# Nanobody design against a Chitinophaga phage tail assembly chaperone

The target is a phage tail assembly chaperone protein (E, or 41 or 14) from Chitinophaga, possibly a single domain of it. The binding site lies mostly on helices, with contributions from a loop and the C-terminal tail.

Target sequence: MNEGTNEKKMPLRSVSVRIGNNDYTINYPNTGQLIDIDVLKAQFSGGNYEKLKYSYDAGFLRSAVTIDAVATLNVLLPQLREDLTVKSLFALDRDKMEMVLQAYISTVVPWFEEWDKLLAVPNDKQP

Starting nanobody: QVQLQESGGGLVQPGGSLRLSCAASGFTLDFVVLSWVRQAPGEGREWVSSIKTPADVTYYADSVKGRFTIARDNVKNTLYLLMDSLKSDDTAVYYCARRGILGRPFDSWGQGTQVTVSS

Computed backbone of the complex, before any changes:
């Protein structure tokens, strides 16, 4: 009872992300959802996701982040397309997509990074 | 060719201030993580601060929180570290580093700038 815990803080299983005027709750993906996201990344990138992700070109990096966001949100937040009145998030005008990407980078990316740290193999270090 | 060049280091008394600069060439500072990392003599590298672009979300090590400020200037393609209330423990070579927002590990590093806090 008196033993204080030094356990690392567990990442939240859900996060609230504000997109436009709405707050959305996203749950951390289960195994099937993780696979679905990976398949969508491959589909959307024509198999080139890793090359885009590790590019030095800002446009290719933006494309990688956009593909990552759309694949993830299609699986974890399928109602977003309807709320933004598009059939595909790729159909968003650039200013609307930028709004989505800013929310994704600010909230979802660091949340997934916390899960990655918890689940990492020994060689996956964060500076 | 991606290049990062630090400047602005020097000798300062405890309680003093410095501003470090990191000039980037060969890429823009969008959709990346930019970081300051320091290394004191005989020690490993210690993460100091990061900024995630373009949203400019900032992160600080507990040892510098409240004293250091990370910022960037997109027009000048430059990353800054504003250091206030400097302590002897802050003495180190300071490096800037870059990675893609989704990518790991850091794939570009500067040459470092020396900061010495001594009375």
């Amino acid at each position: 009872m008196n033993e204080g815990t030094n356990e690392k803080k567990m990442p939240l299983r859900s996060v609230s992300v504000r997109i436009g005027n709405n707050d959305y709750t996203i749950n951390y993906p289960n195994t099937g959802q993780l696979i679905d996201i990976d398949v969508l990344k491959a589909q959307f990138s024509g198999g080139n996701y890793e090359k885009l992700k590790y590019s030095y070109d800002a446009g290719f990096l933006r494309s990688a982040v956009t593909i990552d966001a759309v694949a993830t949100l299609n699986v974890l937040l399928p109602q977003l397309r309807e709320d933004l009145t598009v059939k595909s998030l790729f159909a968003l005008d650039r200013d609307k997509m930028e709004m989505v990407l800013q929310a994704y980078i600010s909230t979802v990316v660091p949340w997934f990074e916390e899960w990655d740290k918890l689940l990492a193999v020994p060689n996956d270090k964060q500076p | 060719q991606v290049q990062l060049q630090e400047s602005g280091g020097g000798l300062v008394q405890p309680g003093g201030s410095l501003r470090l600069s990191c000039a980037a060439s060969g890429f823009t500072l969008d959709f990346v993580v930019l970081s300051w990392v320091r290394q004191a003599p005989g020690e490993g590298r210690e993460w100091v601060s990061s900024i995630k672009t373009p949203a400019d979300v900032t992160y600080y090590a507990d040892s510098v929180k409240g004293r250091f400020t990370i910022a960037r200037d997109n027009v000048k393609n430059t990353l800054y570290l504003l250091m206030d209330s400097l302590k002897s423990d802050d003495t180190a070579v300071y490096y800037c580093a870059r990675r893609g927002i989704l990518g790991r590990p850091f794939d570009s590093w500067g040459q470092g700038t020396q900061v010495t806090v001594s009375s």

All structures here are computer models, and every effect on binding is predicted from their interfaces rather than measured. Numbering is sequential along each chain, with no antibody scheme applied.

In the starting model, binder F31 in CDR1 and I101 and L102 in CDR3 cover a largely hydrophobic surface around target V65 and I105. Binder K52 and R99 form salt bridges with target E113, while binder V2, R98 and D107 surround target Y56. Each candidate adds substitutions to the current lead, meaning the best nanobody so far.

## L102D + R104D

Binder L102 rests against target K53, A64, V65 and D68, while R104 grazes target Y54 and the tail. With aspartate at both positions, the modelled interaction gets much weaker, and the starting design remains the current lead. No reliable pose emerges. Putting a carboxylate beside target V65 and D68 is plausibly costly, though the charge reversal at 104 may also matter.

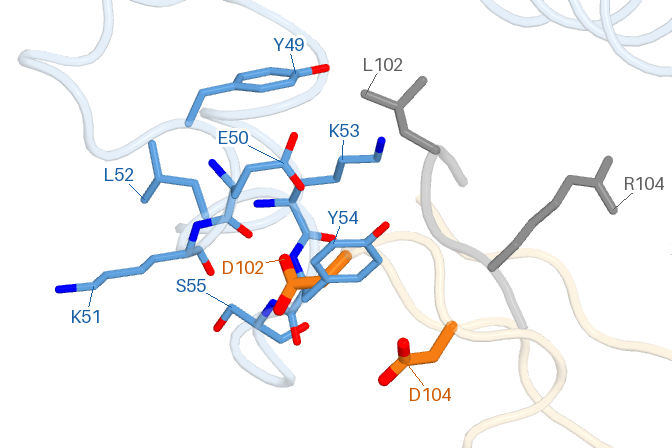
L102D + R104D overlaid on the earlier pose near target K53 and Y54, with old side chains gray, new ones orange and target residues blue. Dashes in these pictures mark polar contacts in a single prediction; a bond that most other predictions lack is treated as absent in the text.

## F31N + L102Y

Binder F31, which covers target L61, R62, V65, L101 and I105, becomes asparagine, and L102, beside target V65 and D68, becomes tyrosine. This candidate is expected to be a much weaker binder and is set aside. Its placement is uncertain, but losing a broad hydrophobic contact or crowding the leucine's site could be responsible.

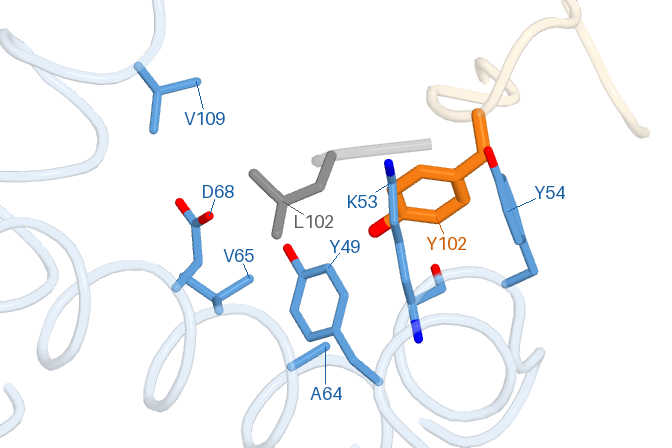
L102Y overlaid on the earlier pose, among target K53, A64, V65 and D68.

## K52Y + F106Y

Tyrosine replaces both binder K52, the salt-bridge partner of target E113, and F106, which only brushes target P127. The pair is predicted to stabilize the complex greatly, and the candidate becomes the current lead.

Binder Y52 hydrogen-bonds to target E113 and lies against M1, V109 and P110, while binder Y106 settles onto target P127. Elsewhere, binder Y59 gains target M1 and P110, L102 gains target Y49, and F31 loses target L101. Tyrosine at 52 probably helps by covering nonpolar surface while keeping a polar link, although its share cannot be separated from that of Y106.

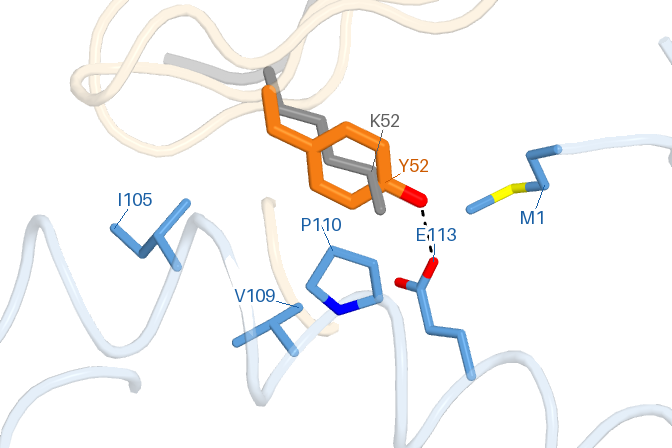
K52Y with target M1, V109, P110 and E113.

## T28E + G100P + I101L

Binder T28 and G100 make only glancing contact with target A58 and L61, respectively, and I101 sits on target V65 and I105. Changing them to glutamate, proline and leucine makes the modelled interaction stronger, so all three are carried forward.

Binder E28 now meets target A58, P100 meets target Y54, and L101 keeps the isoleucine's partners. Binder R104 gains a backbone hydrogen bond with target Y54, although Y52 loses target P110 and L102 loses target Y49 and A64. Proline may steady CDR3 in a useful shape, but no substitution is isolated here.

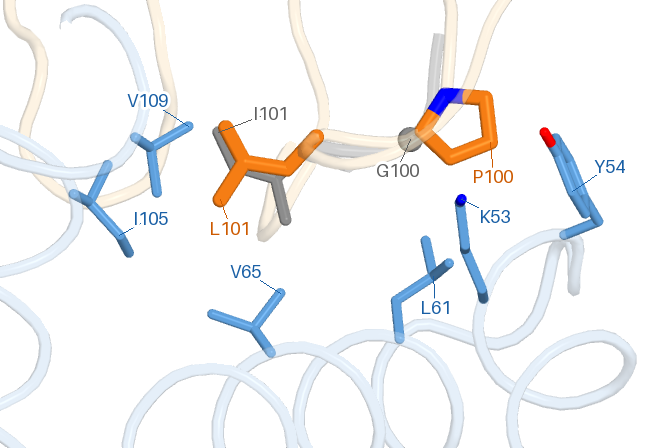
I101L and G100P with target Y54, L61, V65 and I105.

## Y52Q + G103L

Glutamine replaces binder Y52, which contacts target V109 and E113, and leucine replaces G103, at the edge of target K53 and Y54. The substitutions are predicted to destabilize the complex severely and are dropped. Without a dependable pose, the lost ring and the added bulk in CDR3 are both possible causes.

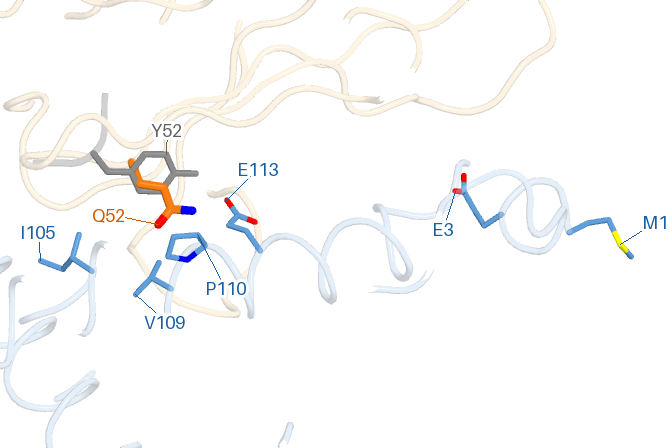
Y52Q with target V109, P110 and E113.

## L101M + R104S

Binder L101 lies on target V65 and I105. Binder R104 has a backbone hydrogen bond with target Y54 and a salt bridge with E113, but sits near the like-charged K117. With methionine and serine in their places, a much weaker binder is expected, and the current lead stands. The model finds no convincing arrangement; losing the salt bridge may outweigh any relief from repulsion.

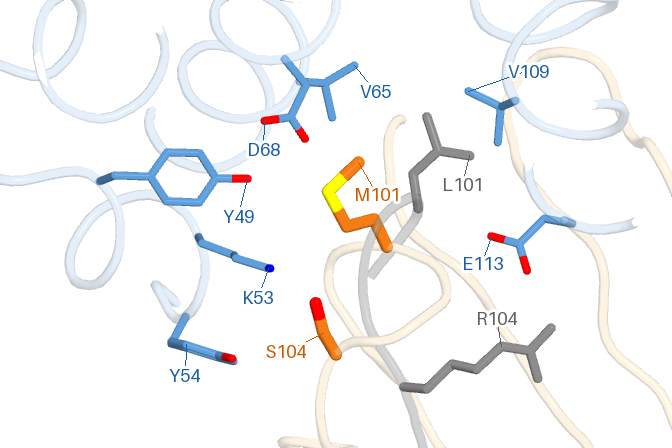
L101M + R104S with target Y54, V65, V109 and E113.

## Y52P + Y59R

Binder Y52, on target V109 and E113, becomes proline, and Y59, on target P110, becomes arginine. The modelled interaction gets far weaker, and neither is kept.

Binder R59 forms salt bridges with target E113 and E114 but approaches K117, and binder P52 scarcely reaches target I105. Binder R104 also loses its bridge to target E113. The new ion pairs apparently fail to make up for the aromatic contacts.

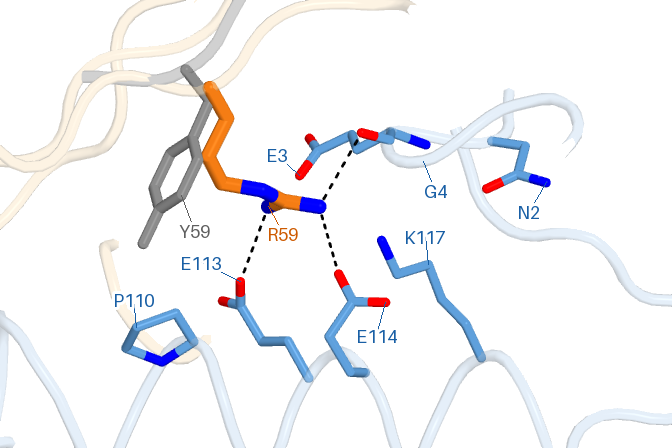
Y59R with target P110, E113, E114 and K117.

## P54F + Y59D + R98L

Binder P54 skims target Q102 and I105, Y59 rests on target P110, and R98 lies against target Y56. Introducing phenylalanine, aspartate and leucine is predicted to destabilize the complex, leaving the current lead in place.

Binder F54 spreads over target E98, L101, Q102 and I105, and binder L98 retains target Y56. However, D59 has no lasting contact and binder E28 leaves target A58, losses that may outweigh the added packing.

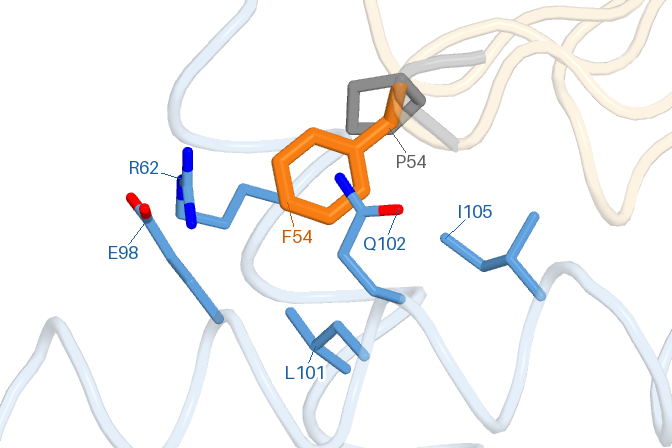
P54F with target E98, L101, Q102 and I105.

## V57T + R99Q

Threonine replaces binder V57, which touches target S106, and glutamine replaces R99, which pairs with target E113. The candidate is expected to be a far weaker binder and is discarded. Its pose is unresolved. Removing the charge seems a likelier cause than the similarly sized threonine, but the two are not tested separately.

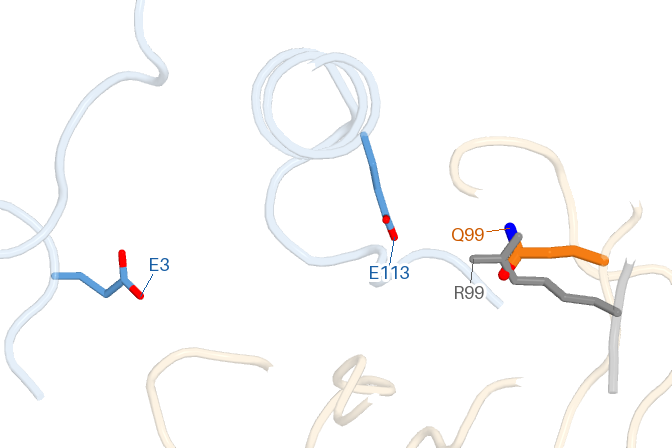
R99Q with target E3 and E113.

## Y52N + P54Y

Binder Y52, against target V109 and E113, becomes asparagine, while P54, just within reach of target Q102 and I105, becomes tyrosine. A much weaker modelled interaction results, so the current lead is unchanged. No trustworthy pose is available, though the result suggests that a ring at binder position 54 cannot stand in for one at 52.

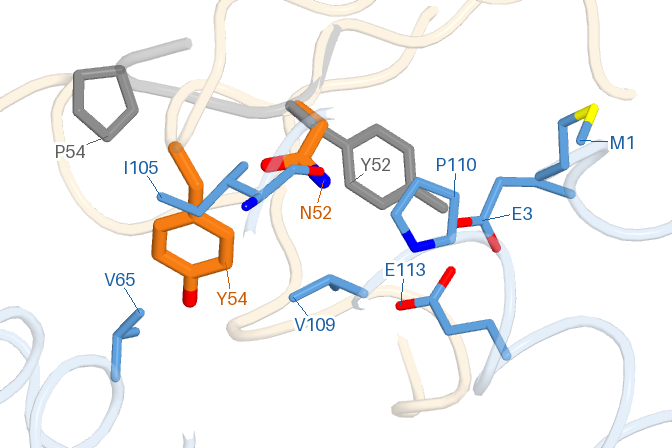
P54Y and Y52N overlaid on the earlier pose, near target I105, V109 and E113.

## E28T + Y52K + L101I

These substitutions restore starting residues at binder E28 (on target A58), Y52 (on target V109 and E113) and L101 (on target V65 and I105). They are predicted to destabilize the complex greatly and are not adopted.

Binder K52 regains its salt bridge to target E113, but T28 hardly meets target A58, I101 keeps only target I105, and L102 loses target V109. Together with K52Y + F106Y, this suggests that tyrosine suits position 52 better than lysine does.

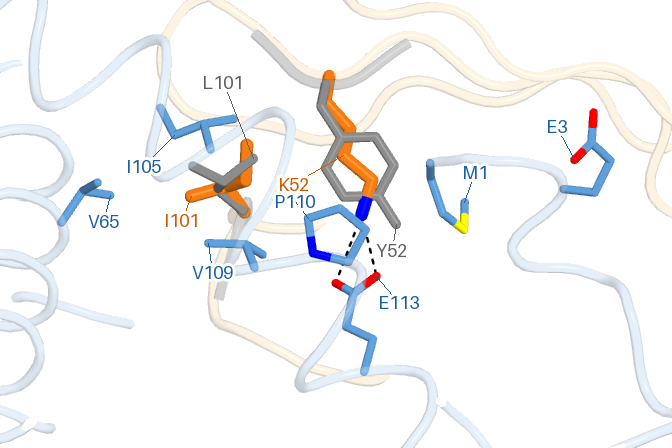
Y52K and L101I with target V65, I105, V109 and E113.

## Y52L + R99K

Binder Y52 and R99 both engage target E113, and the tyrosine also covers target V109. With leucine and lysine there, the modelled interaction becomes much weaker, and the candidate is dropped.

The nanobody shifts. Its K99 still bridges to target E113, and L52 touches target P110 while binder Y59 loses that contact. Conserving hydrophobicity and charge seems insufficient, perhaps because shape and hydrogen-bond geometry also matter.

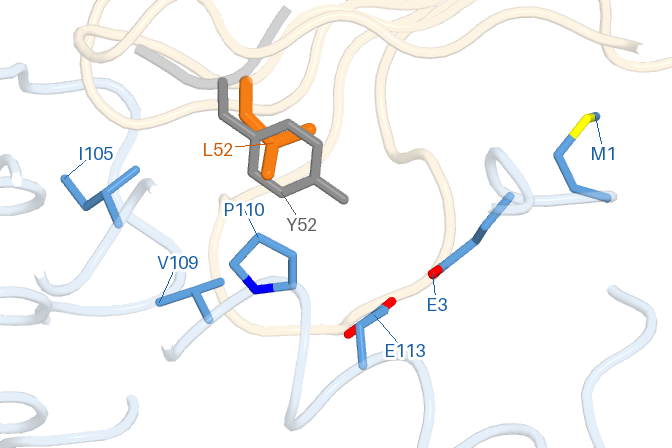
Y52L with target V109, P110 and E113.

## S50W + P105R

Neither binder S50 nor P105 has a persistent target contact. Replacing them with tryptophan and arginine is expected to give a stronger binder, which becomes the current lead.

Binder W50 reaches target P127, while R105 only grazes target Q126. Binder W47 gains target Q126, R99 hydrogen-bonds to the backbone of target P127, and Y52 regains target P110, although R104 loses its bond with target Y54. A better hold on the tail is the likely explanation, as aromatic rings pack well against proline.

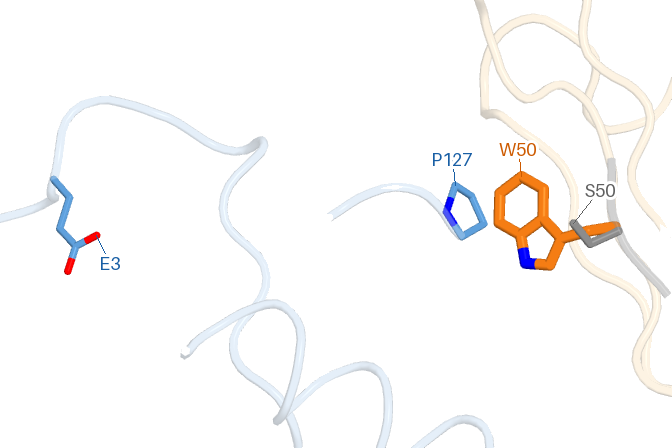
S50W with target E3 and P127.

## W50V + L102Y

Valine replaces binder W50, on target P127, and tyrosine replaces L102, on target K53, V65, D68 and V109. The modelled interaction gets weaker, so both old residues stay.

Binder Y102 contacts target D68, V109 and F112 and hydrogen-bonds to target Y104. Binder V50 has no stable partner, and W47 and R99 lose their tail contacts. Releasing the tail, or moving off target V65, may cost more than the tyrosine adds.

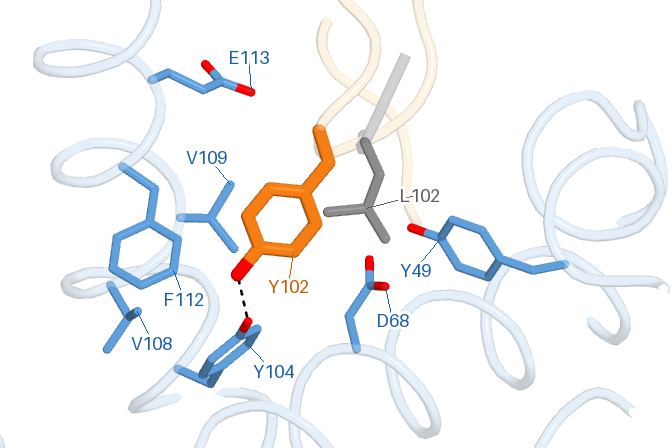
L102Y with target D68, Y104, V109 and F112.

## W50I + R99Q + D107F

Binder W50 touches target P127, R99 links target E113 and P127, and D107 hydrogen-bonds to target Y56. Isoleucine, glutamine and phenylalanine at these positions are predicted to destabilize the complex severely, and none is retained.

Binder I50 and Q99 make no consistent contact, F107 lies against target K125 instead of Y56, and binder W47 loses the tail. Several anchors appear to be disturbed at once.

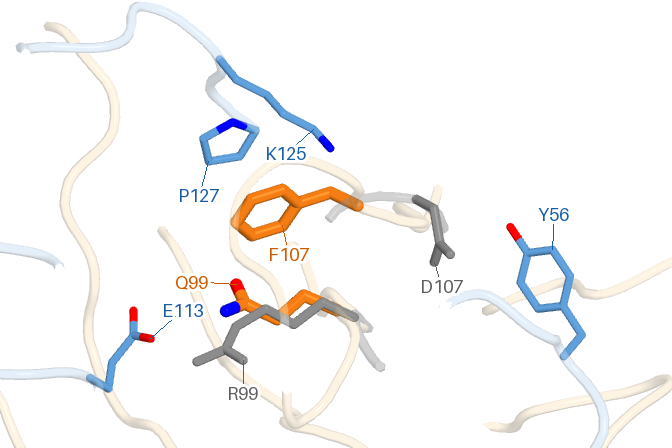
D107F and R99Q with target Y56, E113, K125 and P127.

## F31M + Y52N

Binder F31, on target L61, R62, V65 and I105, becomes methionine, and Y52, on target V109, P110 and E113, becomes asparagine. This is expected to be a weaker binder and is not taken further.

Methionine keeps the phenylalanine's partners, whereas N52 merely brushes target I105. Binder W47 and W50 trade the tail for the target's N-terminal end. The contacts point to position 52 as the likelier source of the loss.

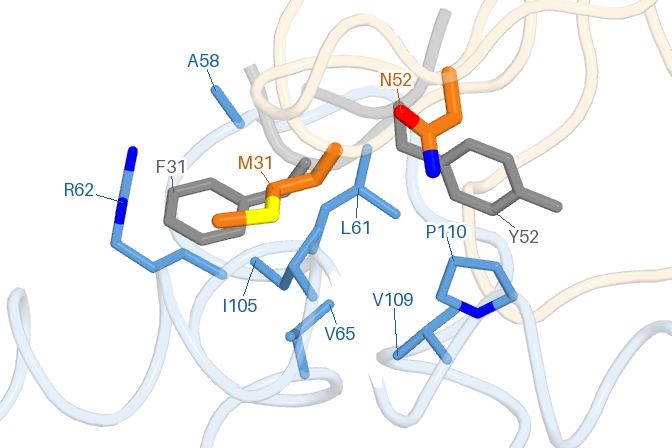
F31M + Y52N with target L61, R62, V65, I105 and V109.

## A55K + L101V

Binder A55 touches target I105 and has a backbone hydrogen bond with Q102, while binder L101 covers target V65 and I105. With lysine and valine substituted, the modelled interaction weakens, and the current lead holds.

Binder K55 lies against target Q102 without that bond, V101 scarcely reaches the hydrophobic surface, and D107 loses its hydrogen bond to target Y56. Valine is probably too short for this site, though lysine may contribute.

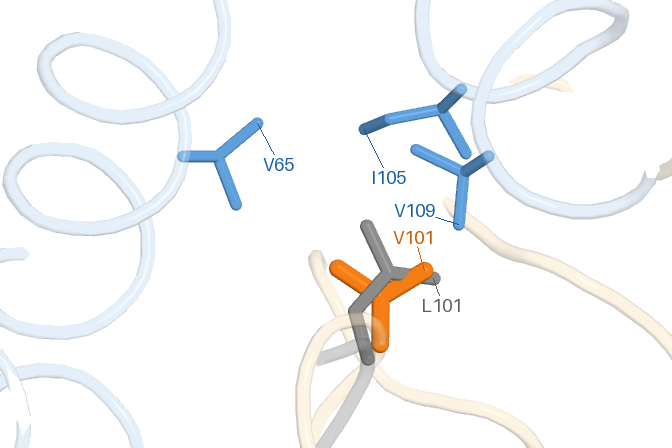
L101V with target V65, I105 and V109.

## Y59L + R98L + R99M

Binder Y59 rests on target P110, R98 on target Y56, and R99 bonds to target E113 and P127. Making all three aliphatic is predicted to destabilize the complex greatly, and the candidate is set aside. It cannot be placed with confidence, but the result fits a need for arginine at 99, since methionine cannot form the salt bridge.

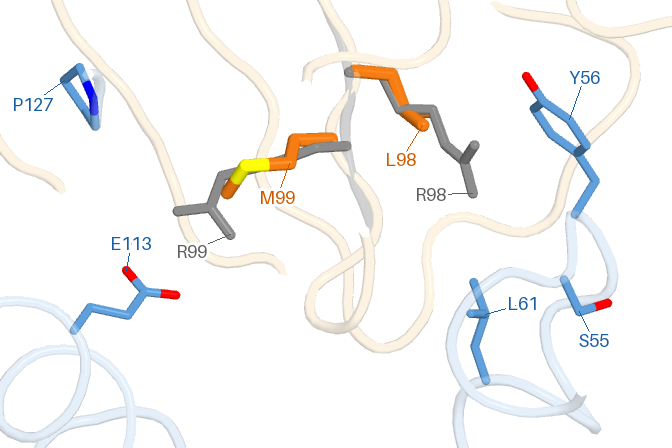
R99M and R98L overlaid on the earlier pose, near target Y56, E113 and P127.

## T28E + S50W + K52Y + G100P + I101L + P105R + F106Y

The best design overall combines these substitutions. Its interface is predicted with confidence, and it is expected to be a much stronger binder than the starting nanobody.

Final sequence: QVQLQESGGGLVQPGGSLRLSCAASGFELDFVVLSWVRQAPGEGREWVSWIYTPADVTYYADSVKGRFTIARDNVKNTLYLLMDSLKSDDTAVYYCARRPLLGRRYDSWGQGTQVTVSS

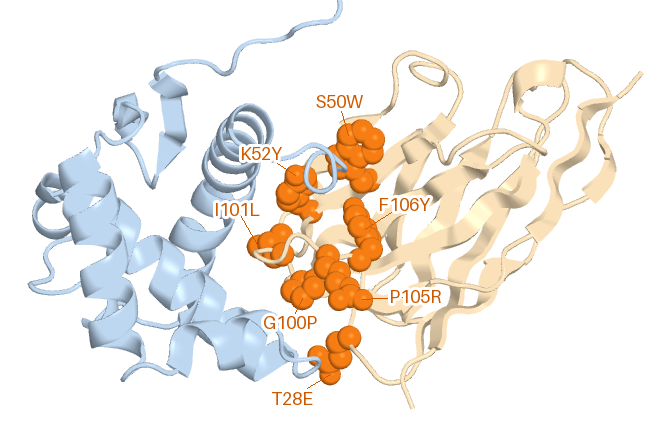
The final complex, with the target pale blue, the binder pale orange and side chains that differ from the start as orange spheres.

## What the predictions favor

Because every candidate changes several residues, preferences at single positions are inferences. On the surface around target V65 and I105, the predictions favor substantial hydrophobic side chains: binder F31, L101 and L102, with P100 alongside on target Y54.

Around target V109, P110 and E113, they favor aromatic packing combined with polar bonds. Binder Y52 supplies both, Y59 adds a ring, and R99 and R104 provide salt bridges. Every candidate that replaces Y52 or R99 is predicted to bind more weakly.

At the target's tail, the preference is for aromatic binder residues W47, W50 and Y106 around target P127. Target Y56 is held by binder V2, R98 and the hydrogen-bonding D107.

The predictions argue against acidic residues at binder positions 102 and 104, smaller side chains at 50 and 101, and giving up established contacts for new ones. Candidates carrying R59, F54 or Y102 can gain target partners and still be predicted to bind less well overall.